Biochemist: What surface of DinB, the bacterial target, does this binder cover?

Structural biologist: Mostly a face built from helices, where tyrosine, leucine and valine make a greasy patch with histidines and arginines around it. Beside it runs a loop rich in positive charge. The binder is a 63-residue minibinder with three helices, and helices 1 and 3 and the loop after helix 1 do most of the touching. Both the structures and the shifts in binding come from a prediction model's view of the interface; nothing here was measured in the lab.

Biochemist: Here are the two chains, each numbered from its first residue.
Target: MKEQILETWYINNRVNLMLLDAISDKGFECTLSKRGGRNVALQFAHMHLVRLYRIENYAKDLVKDQTRIDKEKKVTRDLLKKCLNESADAMAEFIGSGIDNEGKIKGFKRGVIPMLGYLISHEAHHRGSILLTLKTCGHPMPKEVRYGIWEWNRI
Starting binder: QFPSNASPEILEAAENARRMARDEGFLYGEDEEEDFDEALRRIVASASSVEDFLDRVFAYLAQ
The start is our first incumbent. Trial 1 is Glu51Asp, on helix 3, where Glu51 only grazes the target's Tyr58. Is the Glu51Asp variant worth pursuing for binding?

Structural biologist: Not for binding; it's predicted to be about unchanged, so the incumbent stays. Asp51 does form a hydrogen bond to target Tyr58, but the acid is retained and one polar contact at this spot seems to add little.

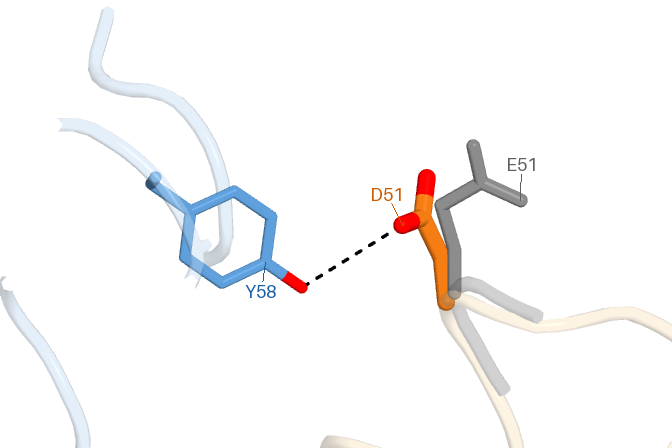
Glu51Asp beside target Tyr58, with the old side chain gray, the new one orange and the target's residue blue. Only one of the repeated predictions is pictured each time, with dashes for its possible hydrogen bonds; only those that persist from model to model count as bonds in the text.

Biochemist: Trial 2 is Ala59Asn, also on helix 3. Ala59 lies by the target's Tyr118 with hardly any contact. What's the verdict on Ala59Asn?

Structural biologist: Favourable: binding is predicted to improve by a large margin, and this becomes the incumbent. Asn59 hydrogen-bonds to target Tyr118, which alanine's side chain cannot do, and that is the likely reason. Binder Ala62 also gains contact with target Val50, while Phe26 loses it.

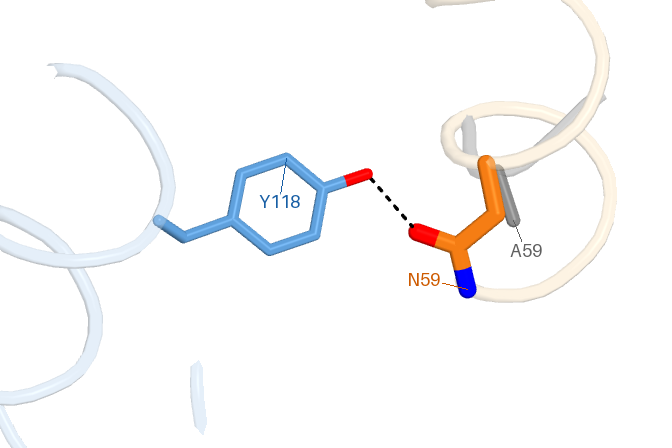
Ala59Asn beside target Tyr118.

Biochemist: Trial 3 is Tyr28Ser + Leu61Lys. Tyr28, in the loop after helix 1, lies against the target's Arg38, Leu42 and Lys71; Leu61, on helix 3, rests on target Tyr53. I would be grateful to learn whether this variant is expected to keep, gain or lose binding to the target.

Structural biologist: Likely to lose binding, so the incumbent stays. Ser28 keeps only a faint touch on target Lys71, while Lys61 still reaches Tyr53. The modelled pose shifts, and binder Met20 and Val57 both come off Tyr53. Serine's small size probably hurts, but the pair can't be separated.

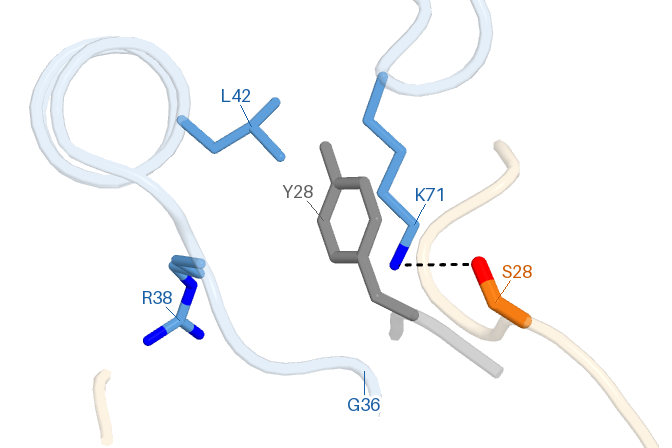
Tyr28Ser beside target Gly36, Arg38, Leu42 and Lys71.

Biochemist: Trial 4 is Leu27Glu, in the same loop. Leu27 contributes a hydrogen bond from its backbone to the target's Lys71. Is Leu27Glu worth pursuing for binding?

Structural biologist: No, it's predicted to bind worse, and the incumbent holds. Glu27 has no steady contact with the target, the pose shifts, and neighbouring Tyr28 leaves target Arg38 and Leu42. Swapping a greasy residue for a charged one may unsettle the loop.

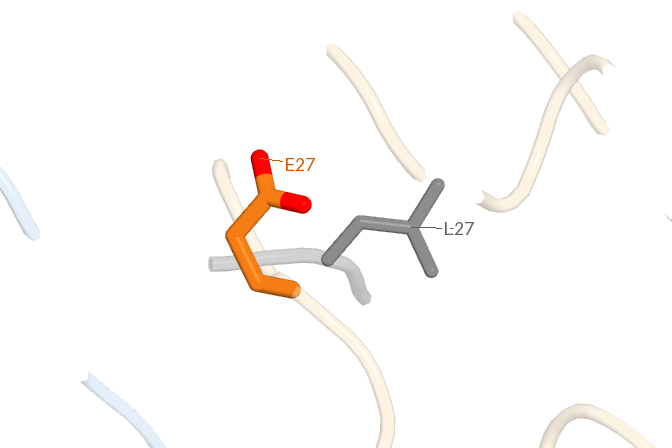
Leu27Glu, with no target residue close enough to be drawn.

Biochemist: Trial 5 is Glu32Arg + Gln63Glu. Glu32, on helix 2, barely meets the target's Gly37. Gln63, at the very end of the chain, hydrogen-bonds through its backbone to target Arg38 and His46. What's the verdict on the pair?

Structural biologist: Neutral. Binding is predicted to be about unchanged, and the incumbent stays. Arg32 finds no steady contact, and Glu63 keeps both backbone hydrogen bonds, which don't depend on its side chain. Binder Gly29 and Glu30 pick up backbone hydrogen bonds to target Gly36 and Arg35, with no visible benefit overall.

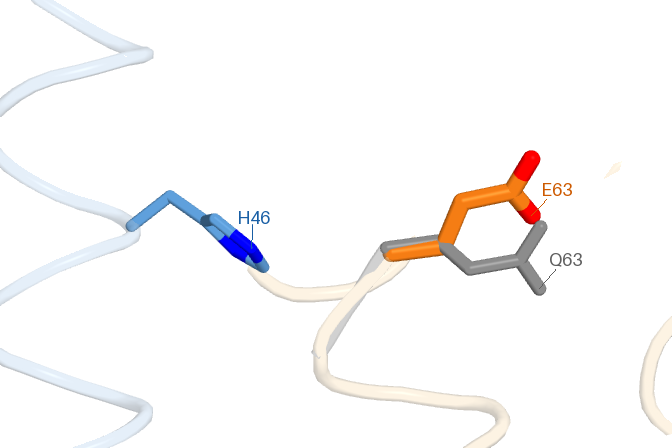
Gln63Glu beside target His46.

Biochemist: Trial 6 is Glu12Ala, on helix 1, where Glu12 has no steady contact with the target. Is this variant expected to keep, gain or lose binding?

Structural biologist: Likely to keep it, so the incumbent is unchanged. Ala12 touches nothing on the target either, which fits a position away from the interface.

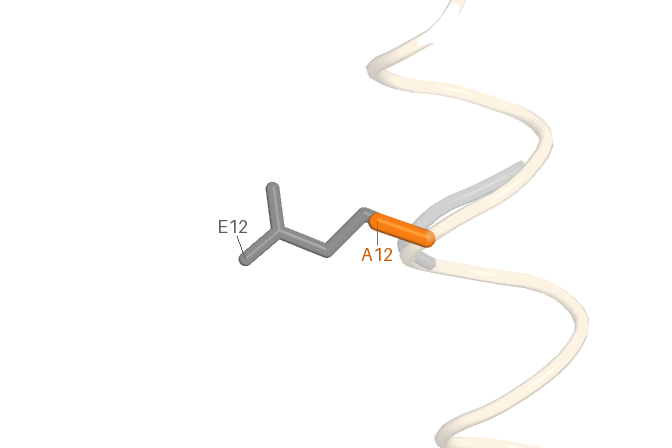
Glu12Ala, with no target residue close enough to be drawn.

Biochemist: Trial 7 is Asp31Ile, at helix 2. Asp31 makes no steady contact in the incumbent. Is Asp31Ile worth pursuing for binding?

Structural biologist: No, it's predicted to bind far worse, and the incumbent stays. Ile31 touches nothing steadily, and binder Tyr28 loses target Arg38. Those contacts don't explain so large a drop; losing a negative charge near a basic part of the target may contribute.

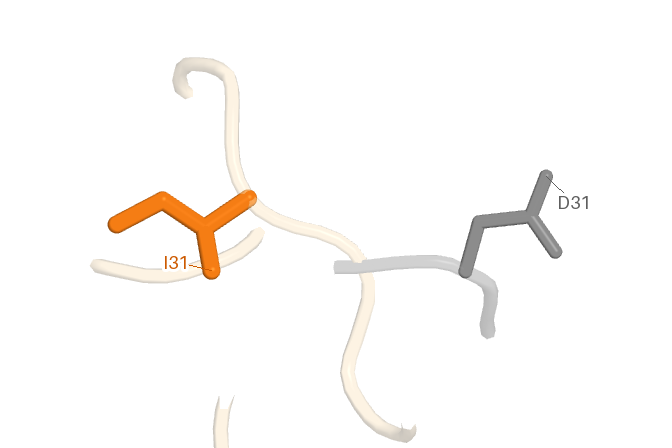
Asp31Ile, with the old binder laid onto the new pose and no target residue close enough to be drawn.

Biochemist: Trial 8 is Glu24Tyr + Phe58Gly. Glu24, on helix 1, has a salt bridge with the target's Arg68. Phe58, on helix 3, packs against target Val50, Tyr53, Arg54 and Tyr118. What's the verdict?

Structural biologist: Favourable: binding is predicted to improve, and the double mutant becomes the incumbent. Tyr24 spreads over target His48, Leu49, Leu52 and Arg68, while Gly58 keeps only faint contacts. Binder Asp55 and Asn59 now bond to target Arg54, and Asp31 pairs with Arg35. Perhaps these polar contacts repay the lost phenylalanine, but neither mutation can take the credit alone.

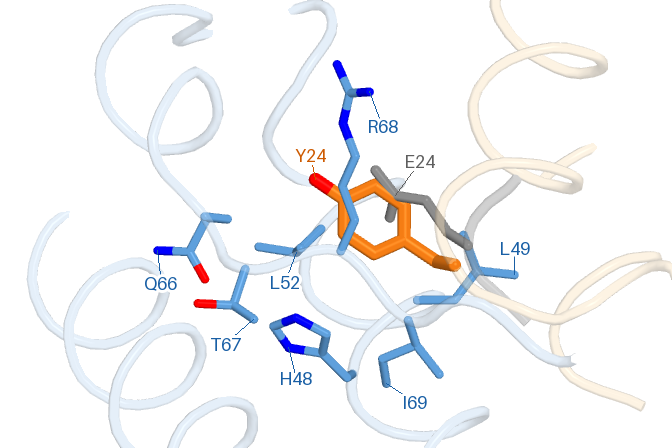
Glu24Tyr beside target His48, Leu49, Leu52, Gln66, Thr67, Arg68 and Ile69, with the old binder laid onto the new pose.

Biochemist: Trial 9 is Ala62Gln, near the end of helix 3. Ala62 lies on the target's Val50, and its backbone hydrogen-bonds to target His46, His122 and His126. Would Ala62Gln keep, gain or lose binding?

Structural biologist: Likely to lose binding, so the incumbent stays. Yet Gln62 keeps those contacts and adds hydrogen bonds to target Arg54 and Tyr118. Elsewhere, Asp55 loses its salt bridge with Arg54 and Val57 leaves Tyr53. The larger side chain may disturb its neighbours more than its own bonds repay.

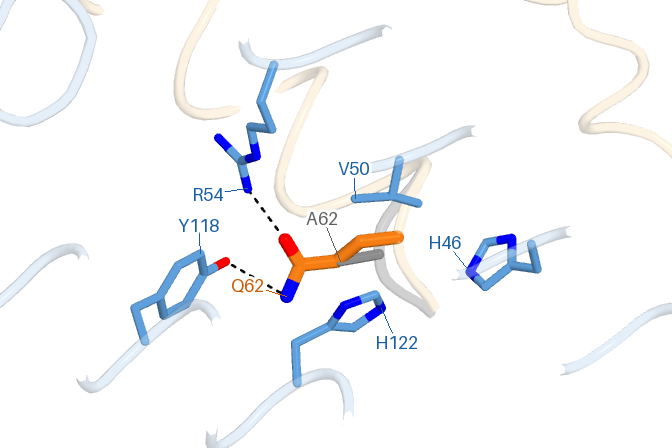
Ala62Gln beside target His46, Val50, Arg54, Tyr118 and His122.

Biochemist: Trial 10 is Arg22Phe, on helix 1, where Arg22 just brushes the target's Ile69. Is Arg22Phe worth pursuing for binding?

Structural biologist: No, it's predicted to bind worse, and the incumbent stays. Phe22 has no steady contact. Binder Glu33 gains a salt bridge with target Lys71, but Asp31 loses the one with Arg35. So light a touch at position 22 doesn't really explain the loss.

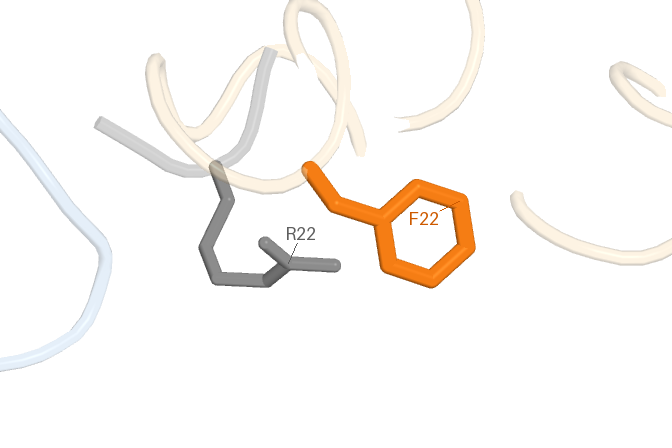
Arg22Phe, with no target residue close enough to be drawn.

Biochemist: Trial 11 is Tyr24Gln, which revisits the tyrosine lying over the target's His48, Leu49, Leu52 and Arg68. What's the verdict on Tyr24Gln?

Structural biologist: Neutral. Binding is predicted to be about unchanged, so the incumbent keeps its tyrosine. Gln24 touches only target Leu49, though Arg22's backbone and Glu33 both gain bonds to Lys71, which may compensate. The tyrosine's broad contact isn't essential here.

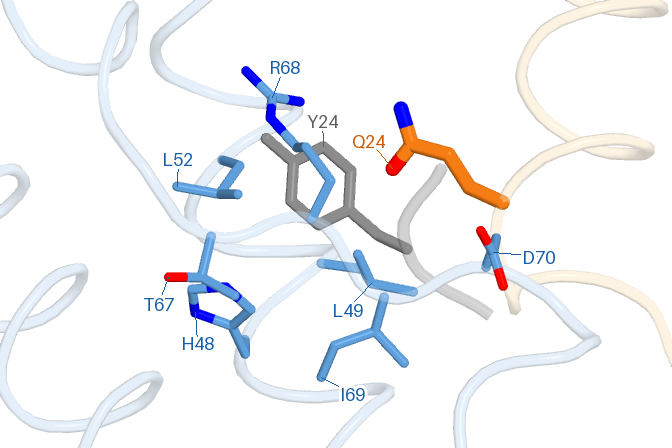
Tyr24Gln beside target His48, Leu49, Leu52, Thr67, Arg68, Ile69 and Asp70.

Biochemist: Trial 12 is Arg22His, at the helix 1 position that grazes target Ile69. Should we expect it to keep, gain or lose binding?

Structural biologist: Likely to lose binding; the incumbent stays. His22, like Phe22, has no steady contact. The arginine seems to matter, but the contacts don't show why.

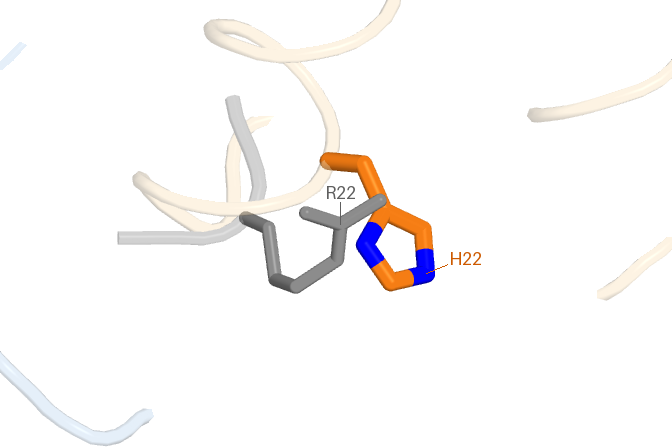
Arg22His, with no target residue close enough to be drawn.

Biochemist: Trial 13 is Val57Leu, on helix 3, where Val57 packs against the target's Tyr53. Is Val57Leu worth pursuing for binding?

Structural biologist: Not for binding; it's predicted to be about unchanged, and the incumbent stays. Leu57 packs on the same tyrosine, as one greasy side chain replacing another plausibly would.

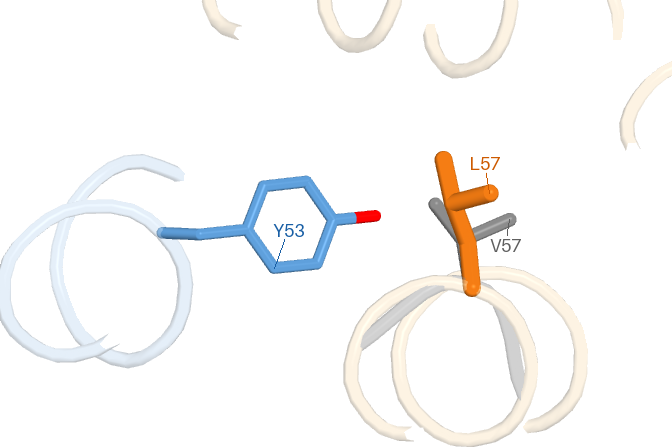
Val57Leu beside target Tyr53.

Biochemist: Trial 14 is Asp31Tyr. In this incumbent, Asp31 has a salt bridge with the target's Arg35. What's the verdict on Asp31Tyr?

Structural biologist: Unfavourable, with weaker binding predicted, so the incumbent stays. Tyr31 makes no steady contact. Binder Glu30 gains a hydrogen bond to the backbone of target Arg38, but Tyr24 and Phe26 lose some packing. Tyrosine can't replace the acid's charge, the likeliest cost.

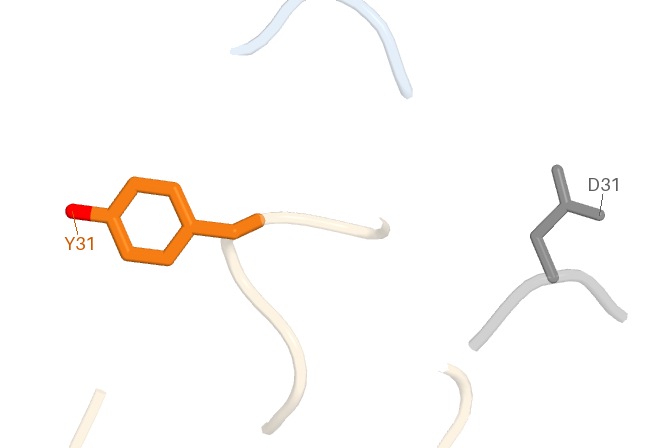
Asp31Tyr, with the old binder laid onto the new pose and no target residue close enough to be drawn.

Biochemist: Trial 15 is Asn16Phe + Leu54Phe. Asn16, on helix 1, hydrogen-bonds to the target's Glu56; Leu54, on helix 3, packs on target Asn57 and Tyr58. Will the pair keep, gain or lose binding?

Structural biologist: Likely to lose binding; the incumbent stays. Phe16 can't make the asparagine's hydrogen bond and barely meets Glu56 and Asn57. Phe54 stays on Asn57 but leaves Tyr58, and binder Tyr24 comes off Leu49 and Leu52. The blame can't be divided.

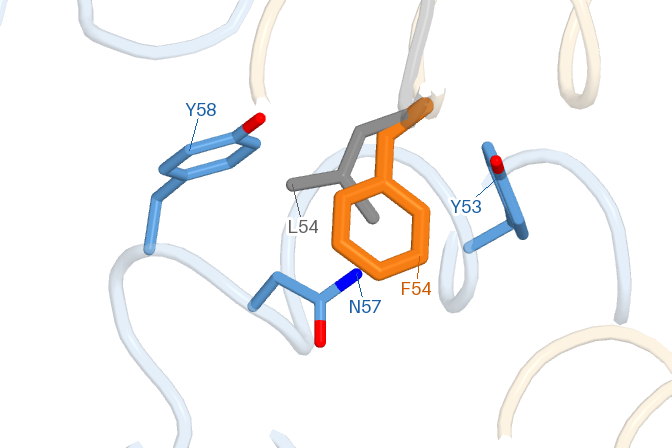
Leu54Phe beside target Tyr53, Asn57 and Tyr58.

Biochemist: Trial 16 is Arg19Thr, on helix 1. Arg19 has a salt bridge with the target's Glu56 but also sits near Arg68, a like charge. Is Arg19Thr worth pursuing for binding?

Structural biologist: Not for binding; it's predicted to be about unchanged, and the incumbent stays. Thr19 has no steady contact. Losing the salt bridge may be offset by relief from the nearby positive charge.

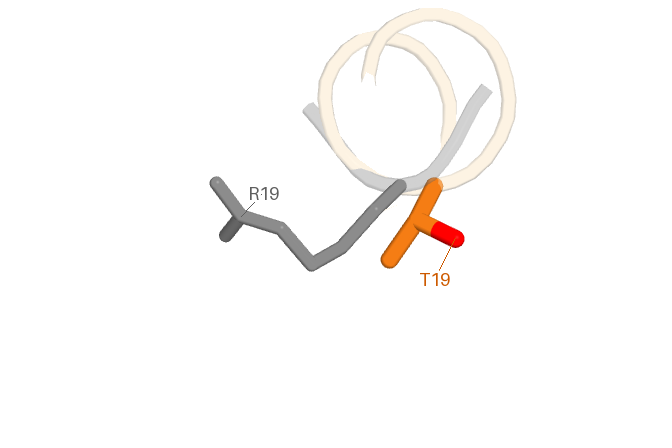
Arg19Thr, with the old binder laid onto the new pose and no target residue close enough to be drawn.

Biochemist: Trial 17 is Phe26Tyr + Gln63Arg. Phe26, in the loop, packs on the target's His46 and Leu49; Gln63 holds target Arg38 and His46 through its backbone. What's the verdict?

Structural biologist: Unfavourable, with weaker binding predicted, so the incumbent stays. Tyr26 gains a hydrogen bond to Leu49's backbone and reaches Tyr53, but leaves His46. Arg63 keeps the backbone bonds, though it brings positive charge near target Arg38, a possible cost. The two effects can't be told apart.

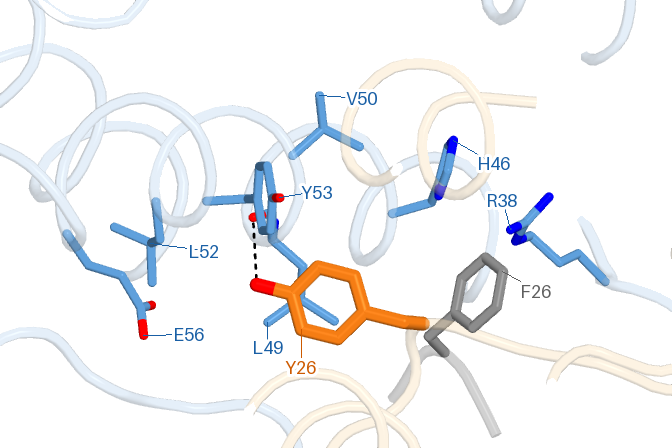
Phe26Tyr beside target Arg38, His46, Leu49, Val50, Leu52, Tyr53 and Glu56.

Biochemist: Trial 18 is Arg22Met + Gly25Leu. Arg22 only skims the target's Ile69, while Gly25, in the loop, shares a backbone-to-backbone hydrogen bond with it. Keep, gain or lose?

Structural biologist: Likely to lose binding, and by a large margin; the incumbent stays. Met22 has no steady contact, and Leu25 trades the backbone bond for faint touches on Leu49 and Ile69. Leucine's bulk may be unwelcome where the chains run so close, though Arg22Met may share the blame.

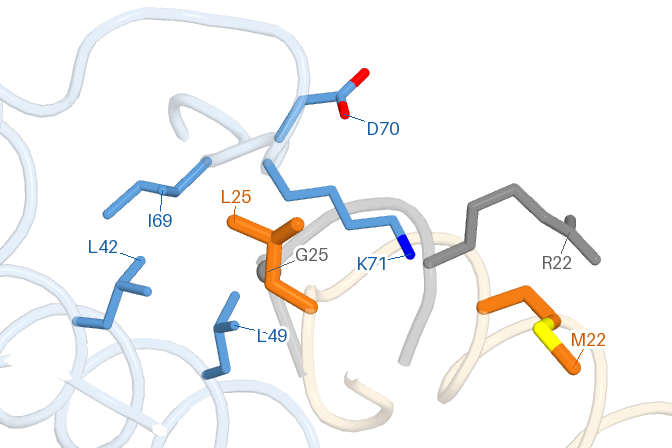
Gly25Leu and Arg22Met beside target Leu42, Leu49, Ile69, Asp70 and Lys71.

Biochemist: Trial 19 is Tyr28Arg, in the loop, where Tyr28 packs on the target's Gly36, Gly37, Arg38 and Leu42. Is Tyr28Arg worth pursuing for binding?

Structural biologist: Yes, it's predicted to bind better, and it becomes the incumbent. Arg28 stays on Leu42 and reaches Lys71, a like charge, so its own contacts don't explain the gain. Elsewhere, binder Asn16 adds a hydrogen bond to target Asn57, and Asp23 a backbone one to Asp70, which may help.

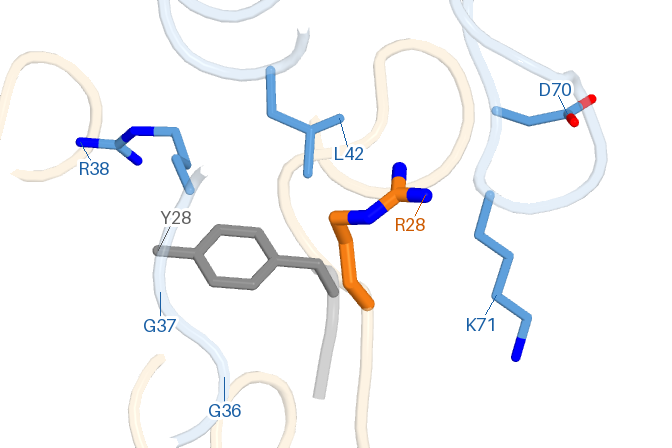
Tyr28Arg beside target Gly36, Gly37, Arg38, Leu42, Asp70 and Lys71.

Biochemist: So which design finishes as the best?

Structural biologist: That last incumbent, carrying Glu24Tyr, Tyr28Arg, Phe58Gly and Ala59Asn, and predicted to bind far better than the start.
Final binder: QFPSNASPEILEAAENARRMARDYGFLRGEDEEEDFDEALRRIVASASSVEDFLDRVGNYLAQ

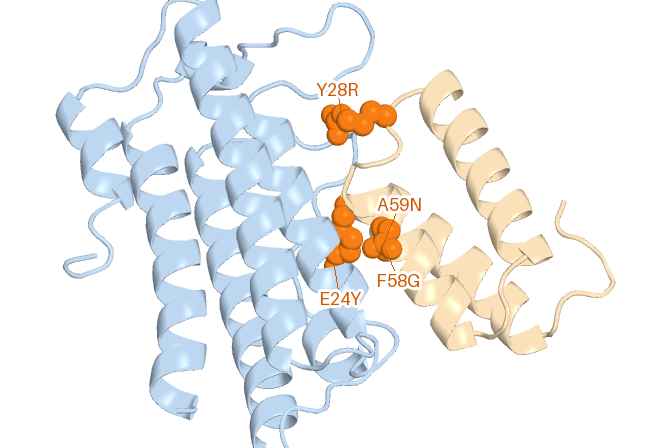
The whole final complex, target pale blue and binder pale orange, with the side chains that differ from the start as orange spheres.

Biochemist: What does this target want from a binder?

Structural biologist: On helix 3, the predictions favor a side chain at 59 that can hydrogen-bond to target Tyr118, a greasy residue at 57 against Tyr53, and a small one at 62. In the loop, they favor leucine over glutamate at 27, and arginine over tyrosine at 28. Keep the acid at 31, near Arg35, since isoleucine and tyrosine both look worse, and keep Arg22, even though its contacts don't say why.

Position 24 tolerates tyrosine or glutamine, and 12, 19 and 51 look forgiving. Glycine at 25, phenylalanine at 26, and Asn16 with Leu54 are sensible to keep, but their replacements were tried only in pairs, so that advice is tentative. What to avoid is bulk at 62, lost charge at 31, and the assumption that more contacts mean tighter binding: Ala62Gln adds contacts and is still predicted to bind worse.